Side-chain changes in a nanobody directed at a four-helix bundle protein

The site on this four-helix bundle protein is a largely helical surface on which nonpolar side chains lie among acidic, basic and amide groups. A binder has to cover the nonpolar parts while compensating the polar groups for the water it displaces. All structures and binding outcomes described here are computed, and none has been measured in an experiment.

Target sequence: MPEAVNKKITGYRDLDVYQNLFRLMTVIITKVIIKLPKEEKFDLVSQMRRASKACPALLAEGFAKRYQKKHWSKYLDDCLGECNEMIHHLEAIIALYSQYYQSKQSLEMLIDQYDKCSRQLTKLKQSWVNYHKNDS

Starting nanobody sequence: QVQLVESGGGLVQVGGSLRLSCVVSGSISKKDIMGWYRQAPGKRREMVADIYTEDLTLYAGSVKGRFTISRDNAKKTSYLQMNNVKPEDTGVYYCRLTSFLSYWGQGTQVTVSS

Residues are numbered sequentially along each chain, without an antibody numbering scheme. Each round makes one change to the parent, the best design so far, and is judged against it.

In round 1, D55->E in CDR2 is predicted to be neutral. The aspartate touches target Q102 and hydrogen bonds to target S106, whereas the longer glutamate keeps only the Q102 contact. Binder L58 also reaches target K31, which may offset the lost bond. The parent keeps D55.

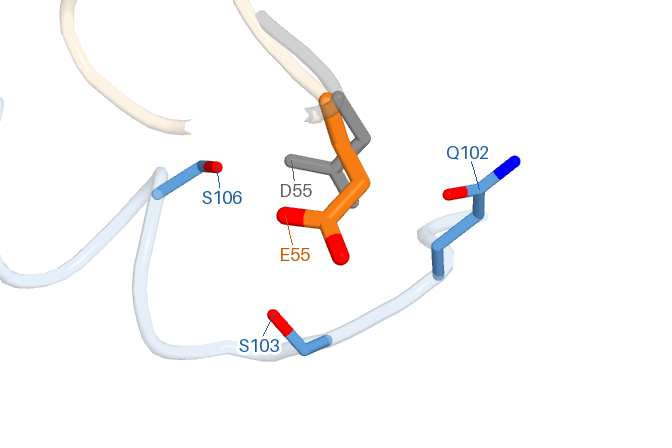
D55->E beside target Q102, S103 and S106, with the old side chain gray, the new one orange and target residues blue. Throughout, dashed lines are the polar contacts of just the one model drawn; only those that persist from model to model count as bonds in the text.

Round 2 introduces S99->A in CDR3, and predicted affinity is essentially unchanged. Serine and alanine both just graze target K116, suggesting that the hydroxyl contributes little in this parent. The change is set aside.

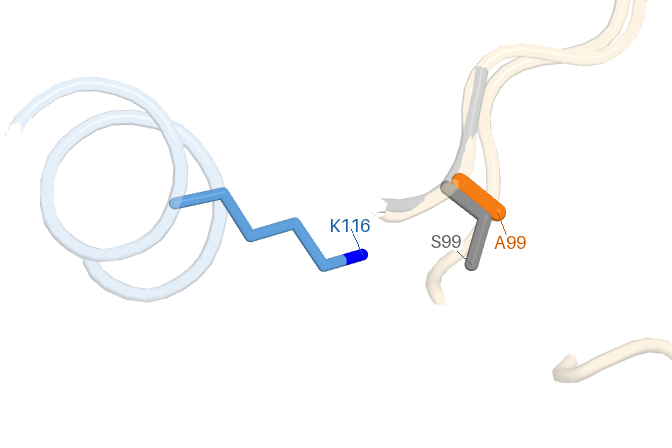
S99->A beside target K116.

S99->G, in round 3, comes out level in the prediction. Glycine lies at the edge of contact with target Q113 and K116, and binder T98 gains a backbone hydrogen bond to Q113. The side chain appears dispensable at this stage, but removing it brings no advantage, so S99 remains.

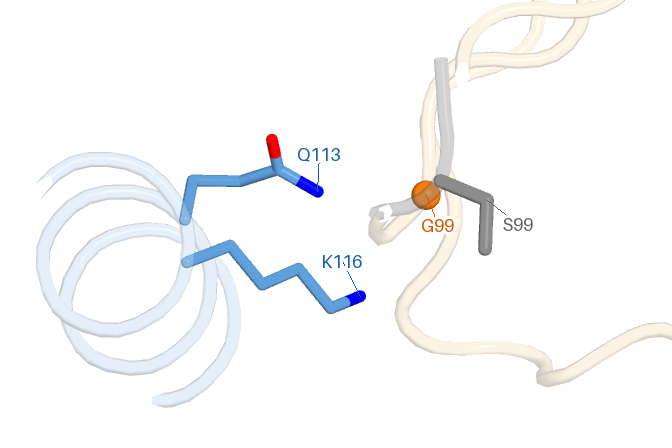
S99->G beside target Q113 and K116.

In round 4, D32->Y in CDR1 is predicted to be beneficial. The aspartate's salt bridge with target K116 is lost, and the tyrosine only brushes target M109 and Q113, so its own contacts do not explain the gain. Elsewhere, the backbone hydrogen bond of binder K31 moves from Q113 to K116, binder S99 hydrogen bonds to K116, and binder R96 forms a salt bridge with target D16. The benefit may therefore come from a resettling of the loops. Y32 is carried forward.

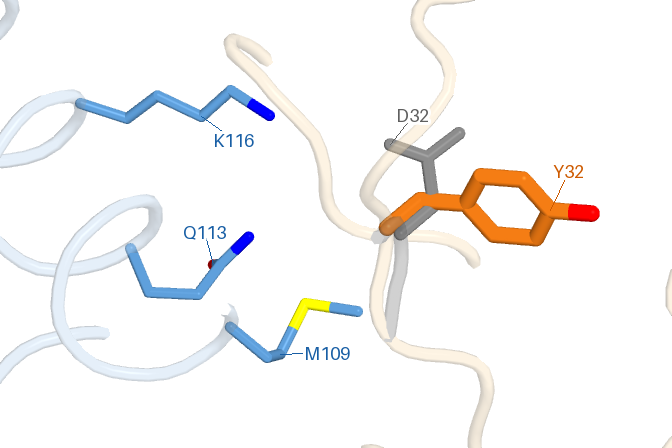
D32->Y beside target M109, Q113 and K116.

Round 5 makes T57->K in CDR2, which is computed to be neither favorable nor unfavorable. Both side chains have only marginal contact with target K31, so the added charge probably has little to act on. The hydrogen bond from binder S99 to target K116 disappears, and the change is not kept.

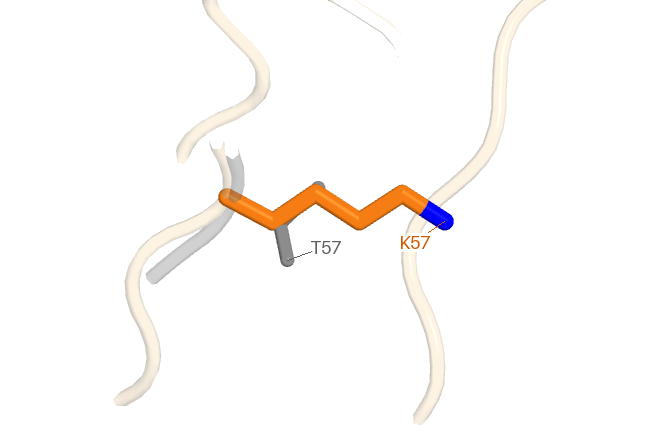
T57->K, with no target residue close enough to be drawn.

With I33->Y in CDR1, round 6 gives a design predicted to bind worse. Isoleucine rests against target R23 and Q113, but tyrosine retains only Q113. R23 also loses its packing against binder R96 and its hydrogen bond with binder T98. The larger ring seems to disturb the group of residues around this arginine, and I33 stays.

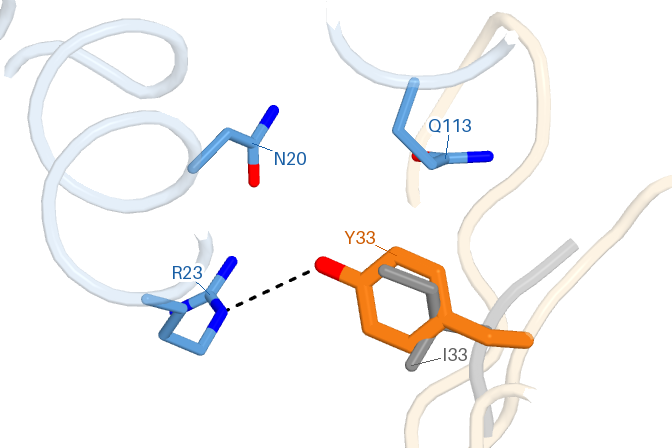
I33->Y beside target N20, R23 and Q113.

In round 7, S99->D comes out ahead in the prediction. The serine's hydrogen bond to target K116 becomes a salt bridge, although binder Y37 loses its hydrogen bond to target R23. Alanine and glycine offered no gain here in the earlier parent, which points to the charge as the useful feature. K116 has lacked a salt bridge since D32 was replaced, and now receives one from CDR3. D99 joins Y32 in the parent.

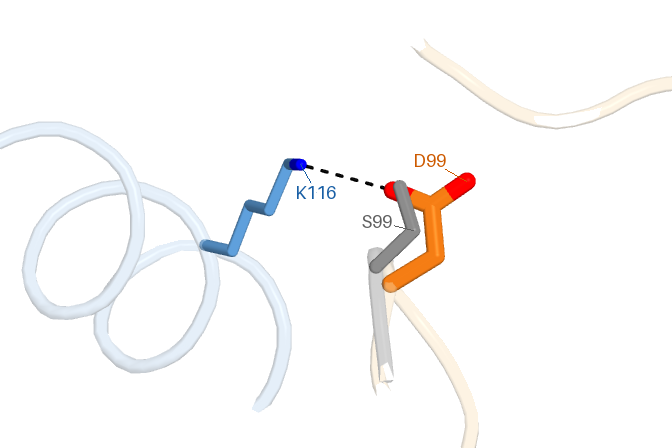
S99->D beside target K116.

Round 8 tests K31->R in the binder's CDR1 and leaves predicted affinity about the same. Lysine lies along target E108, M109 and D112, with its backbone hydrogen bonded to target K116. Arginine preserves this arrangement and turns the E108 contact into a salt bridge. Either long, basic side chain seems to suit this acidic patch, and lysine is retained.

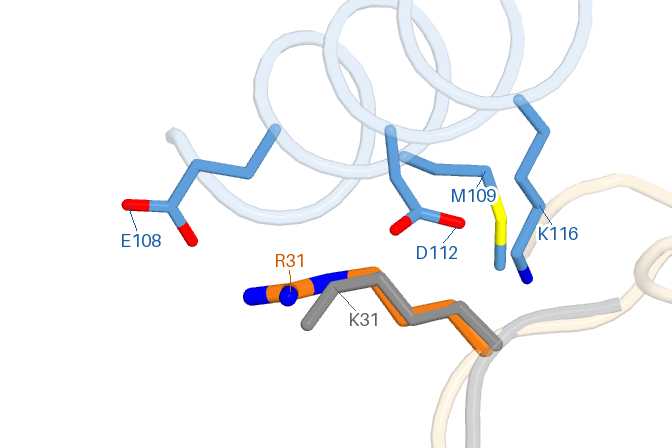
Binder K31->R beside target E108, M109, D112 and K116.

D55->L, in round 9, is predicted to be neutral. In this parent the aspartate merely touches target Q102; leucine contacts both Q102 and S103, and binder Y37 regains its hydrogen bond to target R23. Together with the glutamate result, this suggests a permissive position where charge matters little. The leucine is not adopted.

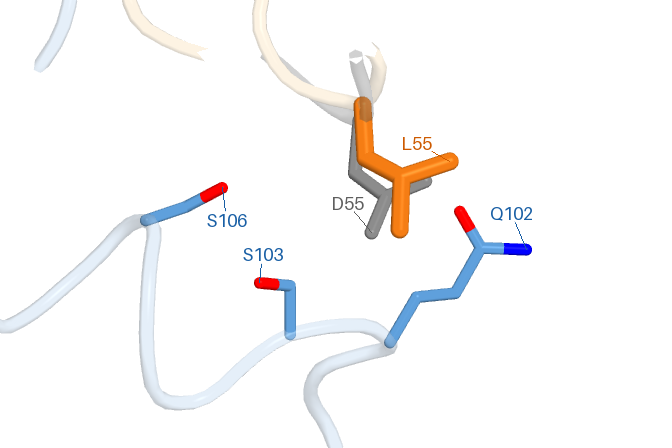
D55->L beside target Q102, S103 and S106.

In round 10, R96->N in CDR3 comes out even with the parent in the prediction. The arginine hydrogen bonds to target Q19 and lies against target R23, bringing like charges together. Asparagine gives up the Q19 bond but hydrogen bonds to R23, while binder S102 loses its bond to target D16. Relief of repulsion plausibly balances the losses, and R96 remains.

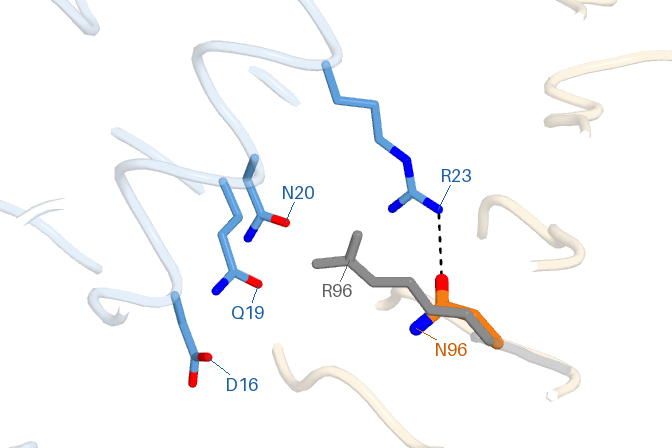
R96->N beside target D16, Q19, N20 and R23.

Round 11 makes Y52->G in CDR2, which is predicted to be strongly deleterious. The tyrosine covers target L24, V27, M109 and L110, a nonpolar patch drawn from separate helical segments. With glycine, the calculation yields no reliable placement of the binder, so its contacts cannot be described. The ring probably anchors the complex by shielding this patch from water, and it is retained.

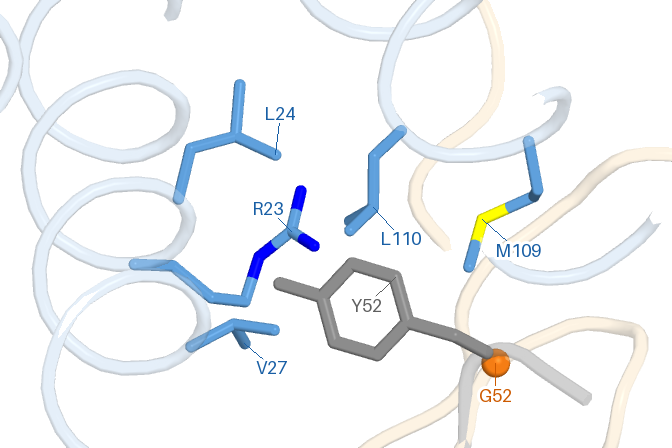
Y52->G beside target R23, L24, V27, M109 and L110.

For Y52->W, in round 12, predicted affinity is comparable to the parent's. Tryptophan covers the same nonpolar patch and extends to target R23 and Q113, while binder S102 loses its hydrogen bond to target D16. Tyrosine apparently supplies enough aromatic surface already, since the wider contact brings no net gain. Y52 stays.

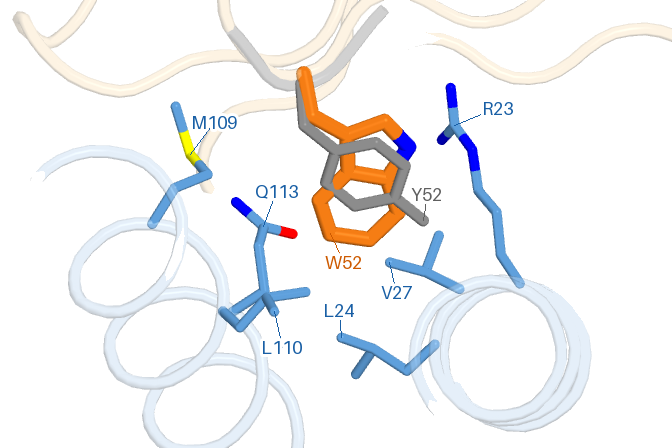
Y52->W beside target R23, L24, V27, M109, L110 and Q113.

In round 13, K31->A in the binder is computed to be unfavorable. Alanine keeps the backbone hydrogen bond to target K116 and still touches target M109 and D112, but no longer reaches target E108. Because arginine was tolerated, the likely requirement is length, positive charge or both; these variants do not separate them. The lysine is kept.

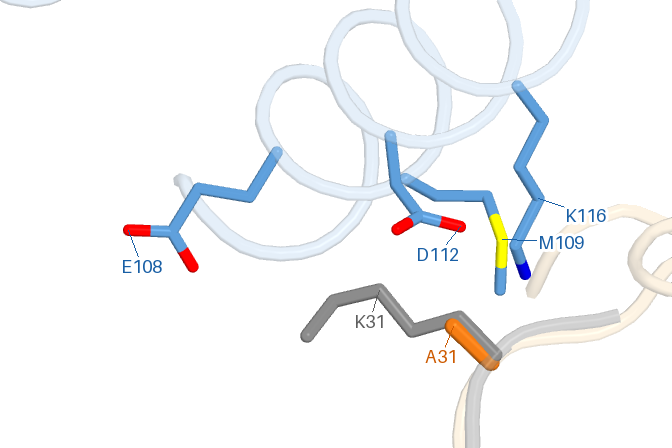
Binder K31->A beside target E108, M109, D112 and K116.

Round 14 introduces F100->D in CDR3, and predicted affinity is higher. Phenylalanine leans on target K116 and R119 and makes a backbone hydrogen bond to target Q120; aspartate trades these for a salt bridge with R119. Binder Y37 recovers its hydrogen bond to target R23 and binder S102 gains a backbone bond to target D16, though binder S29 and L58 lose contacts. A carboxylate appears to suit this basic stretch of helix better than a ring does. D100 enters the parent.

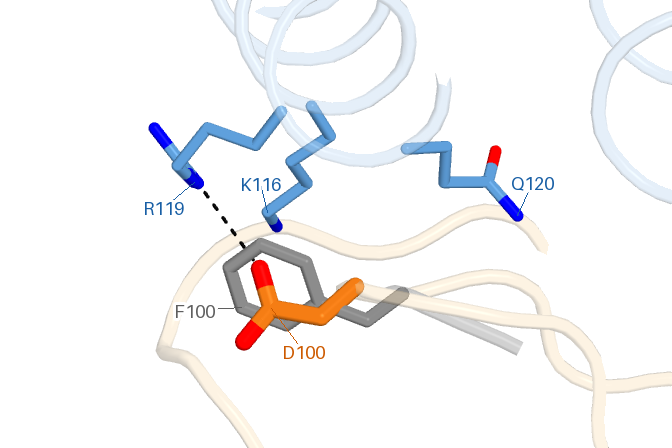
F100->D beside target K116, R119 and Q120.

I33->L, in round 15, is predicted to bind about as well as the parent. Like isoleucine, leucine contacts both target R23 and Q113. Set against the tyrosine result, this suggests that the space suits a medium-sized aliphatic side chain regardless of where it branches. I33 is left in place.

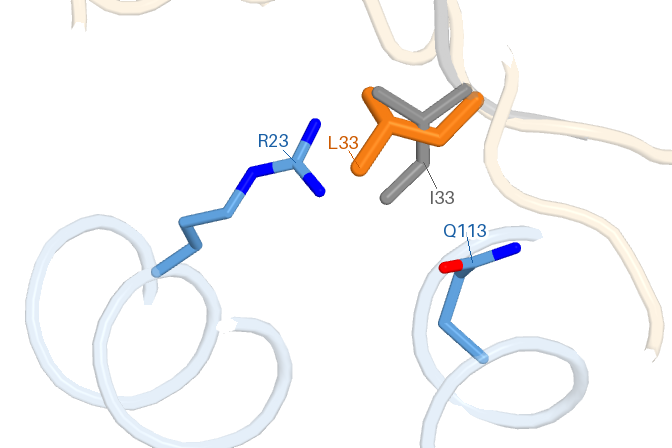
I33->L beside target R23 and Q113.

In round 16, D50->N in CDR2 comes out behind in the prediction. The aspartate forms a salt bridge with target R23, whereas the similarly sized but uncharged asparagine only rests against it. Binder R96 also loses its packing with R23, and binder S102 its backbone bond to target D16. The negative charge is the likely requirement, so D50 is retained.

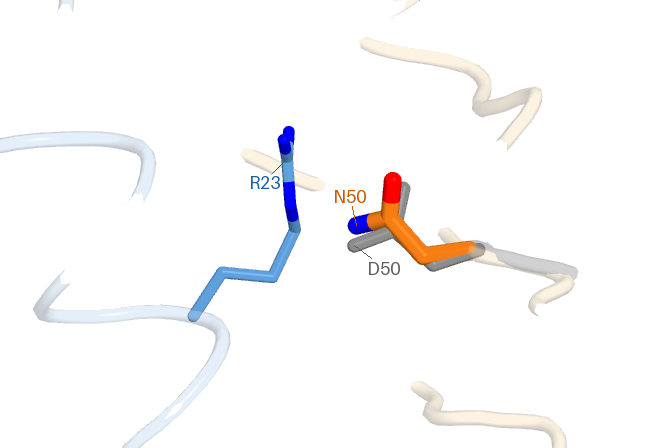
D50->N beside target R23.

The best design overall is that of round 14, which carries D32->Y, S99->D and F100->D. Its interface is modelled with confidence, and it is predicted to bind far better than the starting nanobody.

Final nanobody sequence: QVQLVESGGGLVQVGGSLRLSCVVSGSISKKYIMGWYRQAPGKRREMVADIYTEDLTLYAGSVKGRFTISRDNAKKTSYLQMNNVKPEDTGVYYCRLTDDLSYWGQGTQVTVSS

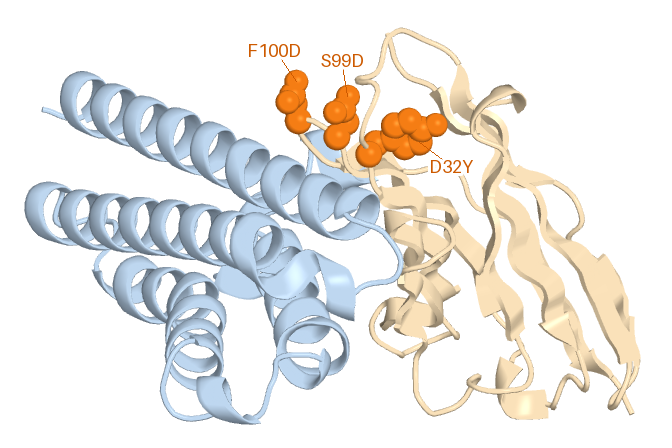
The whole final complex, with the target pale blue, the binder pale orange and the side chains that differ from the start shown as orange spheres.

For this target, the predictions favor an aromatic anchor accompanied by matched charges. Binder position 52 needs a large ring, tyrosine or tryptophan, over target L24, V27, M109 and L110. Aspartates at binder positions 50, 99 and 100 pair with target R23, K116 and R119, respectively. Binder position 31 favors lysine or arginine beside target E108 and D112, and position 33 favors isoleucine or leucine against target R23 and Q113. Tyrosine is preferred to aspartate at binder position 32, probably indirectly, while positions 55, 57 and 96 tolerate the substitutions tried. The predictions argue against removing the ring at 52, neutralizing 50, shortening 31 to alanine or placing a bulky ring at 33.